# Designing a nanobody against a DUF4258 protein

Our target is a DUF4258 domain-containing protein from Pseudanabaena.

Target sequence: MTLGKHEIKGITLKQIKPLPASTFEKLMVEAGYFRSGSAPTFQGRWFVYFVHSSFGRVEAVYSPDKKVVITAYHPD

Starting nanobody, numbered sequentially along the chain: EVQLVESGGGLVQAGGSLRLFCAASGFTVSSNYMAWLRQAPGKRREWVALIDTRGNAFYADSVKDRFTISRDNAKNTVSLQMNSLKPEDTAIYFCARKAIYGYDLWGQGTQVTVSS

The two are predicted to dock like this:
């Protein structure tokens, strides 16, 4: 499951175990988010960045193999 | 007391270059992930670049191959070299220290304006 809330403006995340990154990215794109890039975390996971013209930015954390979304949130 | 102070912003013609600086006090930049973000007029703040504690650099797709983040450990600064600037790069640029999630320290920002 996630480390925090899954309330991302423009979408409602249903509980999915595990939450596949492909499913998450499809939902984000359909809601109008644009994926802007990624960077590794200190512990081998991935920051994956998104931005929406109205709802602002989202930072997601993906598993090391990038297949599962661990958490995502508006960092502001 | 910890703080970040950006400098180096200004007006530049499209196709030009500009170098931003971020001076840190109260902590060591080389022991932290450091980032640049930007906020264009009427838009939301977005991630631009990140440098990890080993000095590896990562970039948003929109700036890759044009921008270079670097670090000067002796001066305790982070820099952003911006080449091949476009009008859409016009924004306030912020230096930030990465927390586990999000950012826990921000500068006040420096304005970059790219004219066509």

Every structure and binding effect here is a model prediction, and experiments might show something different.

## CDR3 and its neighbors

We begin with M34→I, K98→E and Y103→F, which together are predicted to leave the binder holding the target less tightly. In the parent, M34 makes no steady contact and Y103 only grazes the target, but K98 lies against target F47 and forms a salt bridge with target E59. The mutant has no reliable docking position. Glutamate would turn that attraction into repulsion, a plausible cause, though the three mutations are not separated. We keep the parent.

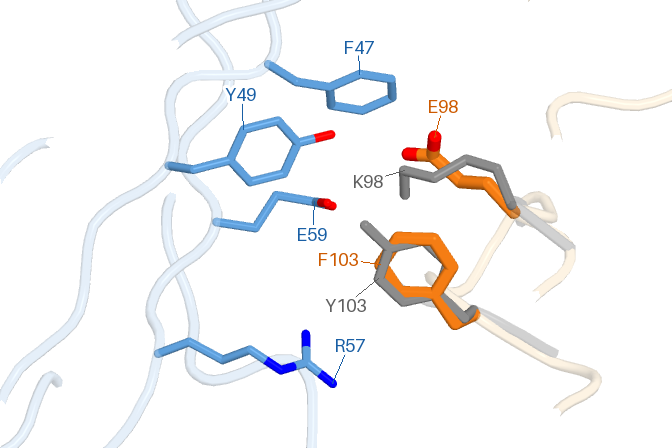
K98→E and Y103→F are overlaid on the parent's pose near target F47, Y49, R57 and E59, with old side chains gray, new ones orange and target residues blue. In every panel, a dashed line is a polar contact in that particular model; the text counts only contacts that most of the models share.

The Y101→W mutant is predicted to bind more strongly than the parent. Both rings rest on target V61, T71 and Y73, and the broader indole may cover this partly hydrophobic patch more fully. Elsewhere, binder Y33 gains contact with target F47. This mutant becomes the parent.

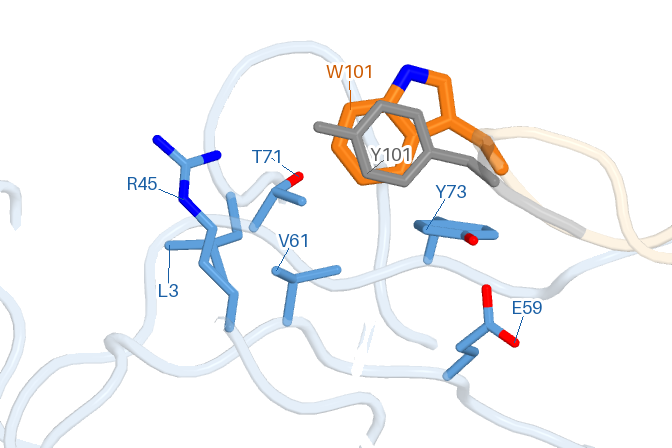
Y101→W is shown with target residues including E59, V61, T71 and Y73.

## The contacts around target P40 and F47

For D52→R with F58→Y, our calculations indicate that complex formation is strongly disfavored. Binder D52 has no steady partner, while F58 sits against target A39 and P40. We reverse a charge and add a hydroxyl at once, and with no dependable pose we cannot say which matters. The parent stays.

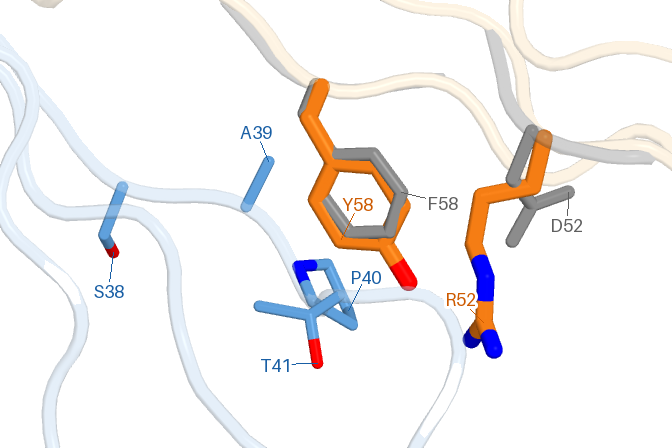
D52→R and F58→Y are shown beside target S38, A39, P40 and T41.

T53→I with K98→Q is expected to leave the binder much less tightly bound. Binder T53 has no lasting contact to lose, but neutral glutamine at 98 cannot form the salt bridge with target E59. That loss may explain why the mutant finds no clear position. We set it aside.

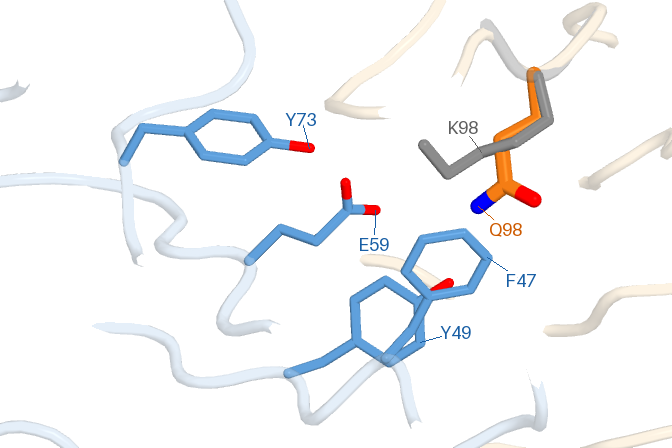
K98→Q is overlaid on the parent's pose near target F47, Y49, E59 and Y73.

The mutant carrying Y33→F and W101→F is predicted to show far weaker binding. Binder Y33 hydrogen-bonds to the backbone of target T41 and F42, and its ring touches both residues and F47. Phenylalanine lacks that hydroxyl, and at 101 it offers less surface than tryptophan. Either could underlie the uncertain docking, and we keep neither.

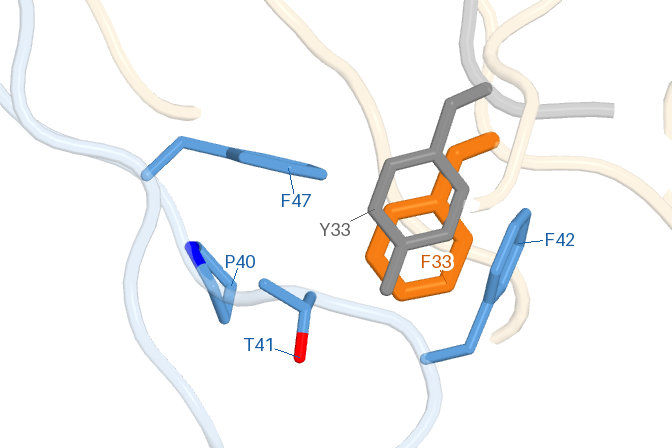
Y33→F is shown with target P40, T41, F42 and F47.

## The CDR3 loop at target E59 and Y73

Now take W101→Q, G102→L and Y103→R, which our calculations indicate strongly disfavor the complex. In the parent, W101 covers its patch, the G102 backbone hydrogen-bonds to target E59 and Y73, and Y103 brushes target R57 and nearby residues. The mutant cannot be placed reliably. Losing the ring, crowding the glycine site and bringing arginine near arginine are all possible costs. The parent stands.

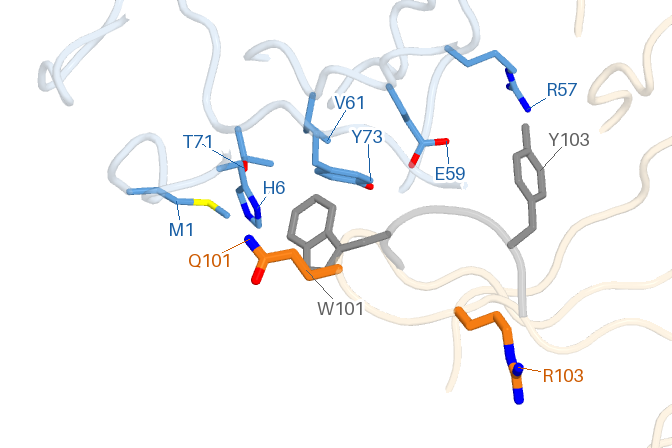
W101→Q and Y103→R are shown with target residues including R57, E59, V61, T71 and Y73.

As modelled, F58→G, I100→N and G102→Y make the binder's grip much looser. Glycine at 58 removes the ring from target A39 and P40, while I100 has only glancing contact with target F47 and Y73 to give up. A bulky residue at 102 may disturb the backbone hydrogen bonds. No convincing pose emerges, and we retain the parent.

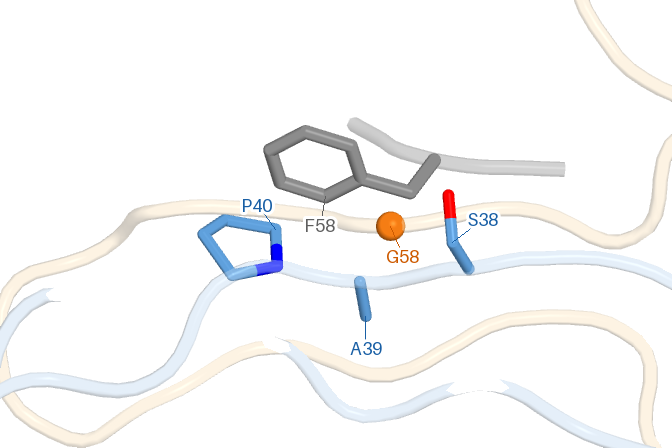
F58→G is shown beside target S38, A39 and P40.

## CDR1 and CDR2 facing target T41

The single mutant D52→R is expected to bind far more weakly than the parent. The aspartate has no steady target contact and the mutant has no settled pose, so contacts do not explain this. We do learn that, in this parent, the mutation is costly even without F58→Y. We leave it out.

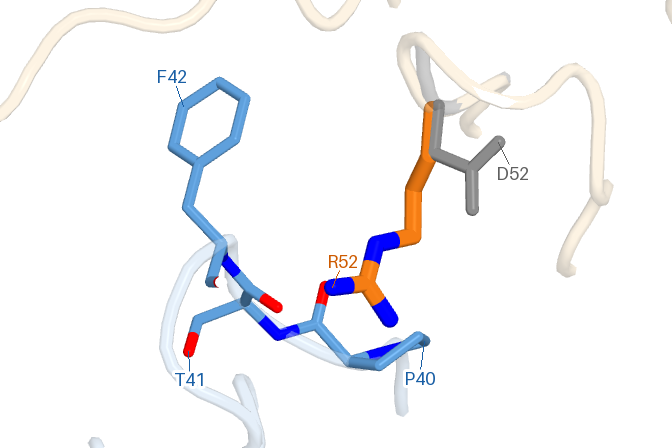
D52→R is overlaid on the parent's pose near target P40, T41 and F42.

Our calculations indicate that Y33→S with W101→F works heavily against complex formation. Serine has a hydroxyl, but is probably too short to reach the target T41 and F42 backbone as tyrosine does. The ring on target V61, T71 and Y73 also shrinks. Docking is unresolved, and the parent stays.

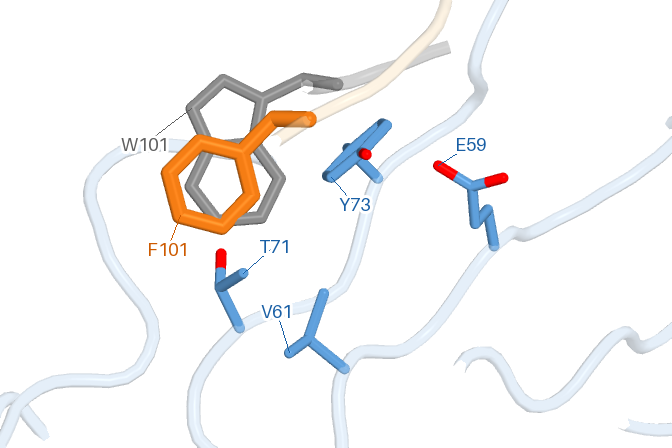
W101→F is shown with target E59, V61, T71 and Y73.

On its own, Y33→F is predicted to leave the binder much less tightly attached. Only the hydroxyl is removed, yet the model no longer places the binder with confidence. We infer that this parent depends on the hydrogen bonding to the target T41 and F42 backbone, so we keep tyrosine.

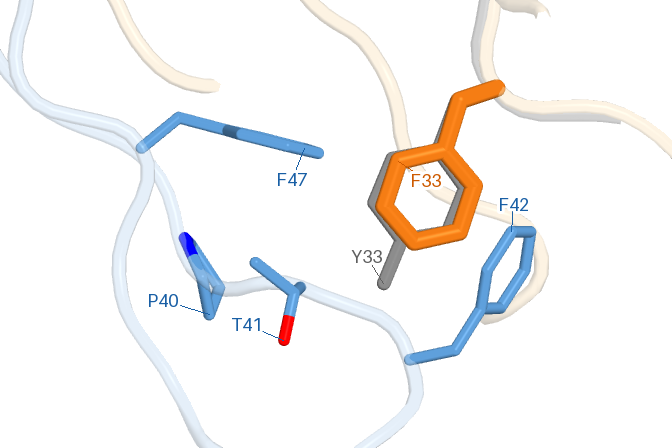
Y33→F is overlaid on the parent's pose near target P40, T41, F42 and F47.

The Y33→D mutant is expected to show much weaker binding. Aspartate is short and charged, with no ring to lay against target F42 and F47, and it gives no trustworthy pose. Polarity alone seems insufficient, and the parent is unchanged.

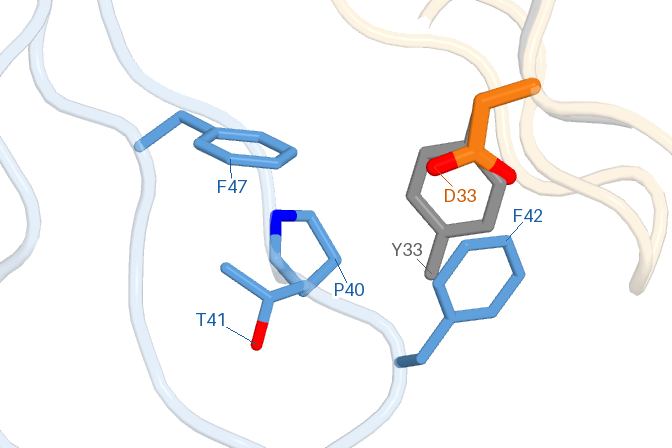
Y33→D is overlaid on the parent's pose beside target P40, T41, F42 and F47.

For Y33→T, our calculations indicate a large penalty to complex formation. Threonine offers a hydroxyl close to its own backbone, and again the docking is unclear. This parent, which we keep, appears to need tyrosine's reach as well as its hydroxyl to engage target T41 and F42.

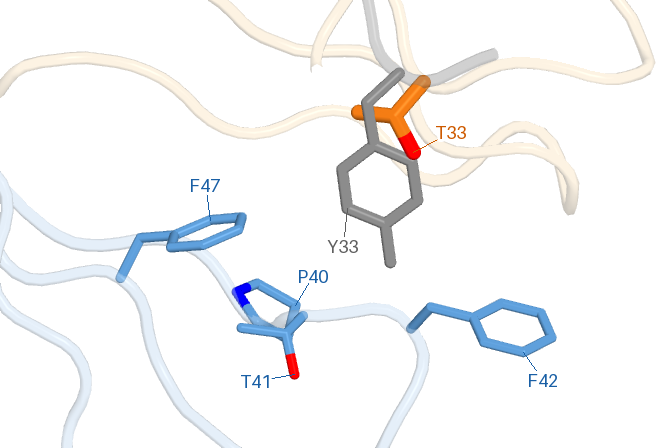
Y33→T is shown with target P40, T41, F42 and F47.

## Across CDR2 and CDR3

As modelled, D52→R, N56→D and W101→R together leave the binder holding the target far more tightly. Binder R52 now lies against target P40, which the aspartate did not steadily touch. Position 56 has no steady contact before or after. R101 keeps the contact with target Y73 but gives up V61 and T71.

The rest of the interface adjusts. Binder W47 gains target S38 and A39, and binder R44 gains target S53. Binder G102 loses its hydrogen bond to target Y73, and binder Y33 is left touching just target F42.

Remember that D52→R alone is predicted to be very costly, so its companions change the picture. Perhaps D56 balances the new charge in CDR2, or R101 lets the binder settle differently. We cannot credit any one mutation, and all three pass into the new parent.

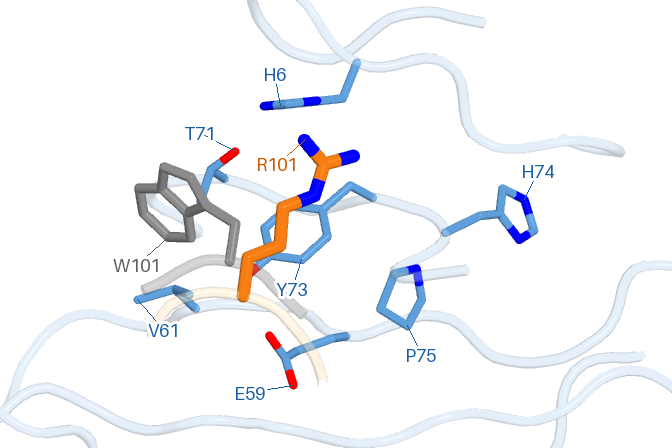
W101→R is shown with target residues including H6, E59, V61, T71 and Y73.

The mutant with F58→P and K98→R is predicted to bind much more weakly than this parent. Proline removes the aromatic ring from target A39 and P40 and may distort the binder's strand. Arginine keeps the charge that pairs with target E59, but its larger tip may fit poorly beside target F47. Without a credible pose, the cause stays open, and we drop both.

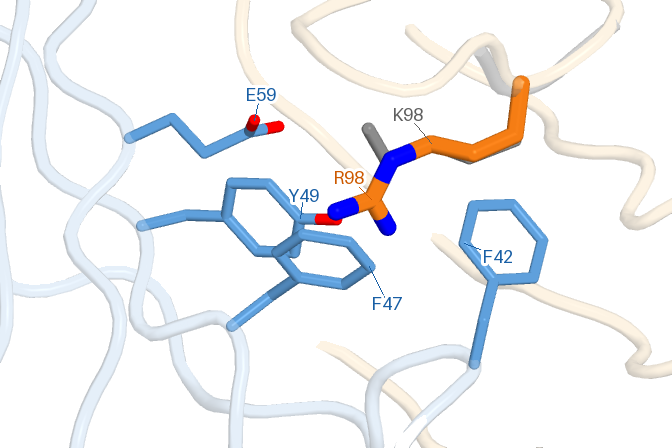
K98→R is overlaid on the parent's pose near target F42, F47, Y49 and E59.

Our calculations indicate that F58→E with Y103→I strongly disfavors the complex. Binder Y103 only skims target Y49 and R57, so suspicion falls on the charge placed against nonpolar target A39 and P40. That remains an inference, since the mutant has no well-defined pose. We keep the parent.

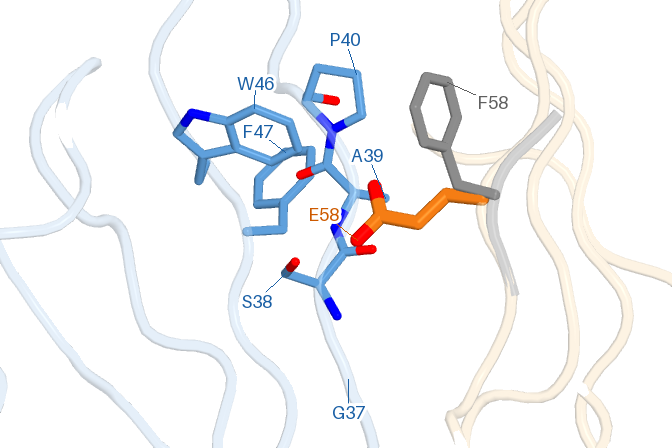
F58→E is overlaid on the parent's pose near target residues including S38, A39 and P40.

## The aromatic residues beside target A39 to F42

Y33→F with F58→Y is expected to leave the binder more tightly bound. Binder F33 touches target T41 as well as F42, and Y58 keeps the contacts with target A39 and P40.

Why might Y33→F be acceptable now? In this parent, Y33 no longer hydrogen-bonds to the target, so its hydroxyl may be dispensable. In the mutant, binder R52 supplies a hydrogen bond to the target T41 backbone. We cannot divide the gain between the two mutations, and we carry both forward.

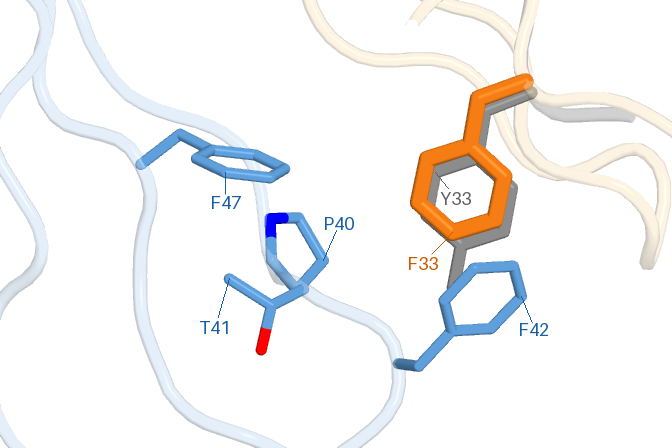
Y33→F is shown beside target P40, T41, F42 and F47.

## What this target asks of a binder

That last mutant is our best design, with a confidently modelled interface and far better predicted binding than the start. It carries Y33→F, D52→R, N56→D, F58→Y and Y101→R.

Final sequence: EVQLVESGGGLVQAGGSLRLFCAASGFTVSSNFMAWLRQAPGKRREWVALIRTRGDAYYADSVKDRFTISRDNAKNTVSLQMNSLKPEDTAIYFCARKAIRGYDLWGQGTQVTVSS

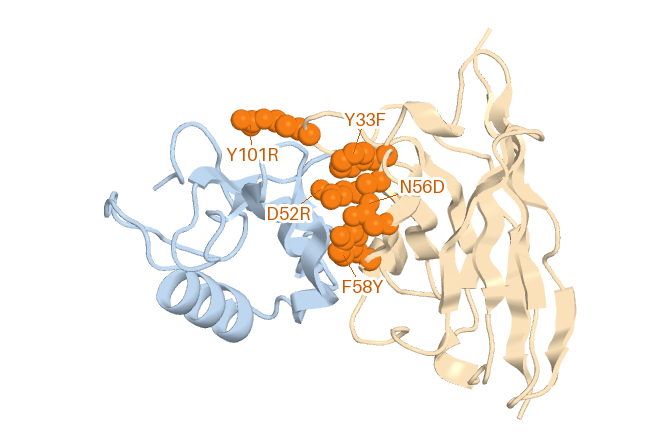
The whole final complex is shown with the target pale blue, the binder pale orange and the side chains that differ from the start as orange spheres.

The predictions favor aromatic rings at binder positions 33 and 58, covering target A39 through F42, and a hydrogen-bonding partner for the target T41 backbone. Y33 is that partner at first, and R52 is in the end. They favor R52 in the company of D56 and R101, the last of which rests on target Y73 and hydrogen-bonds to target H6. With D52 still present, tryptophan is preferred to tyrosine at 101.

The favored designs all keep K98 and G102, which engage target E59 through a salt bridge and a backbone hydrogen bond. The framework contributes too, though these positions go untested. Binder W47 covers target G37 to A39 and Y49, R44 meets target S53, S54 and G56, L37 touches target R57, E46 touches target V51, and D61 pairs backbone to backbone with target S36.

The predictions argue against replacing K98, adding bulk at 102 or removing the ring at 58, although each is tried only alongside other mutations. They also argue against introducing R52 alone, or replacing Y33 while its hydroxyl still holds the target backbone.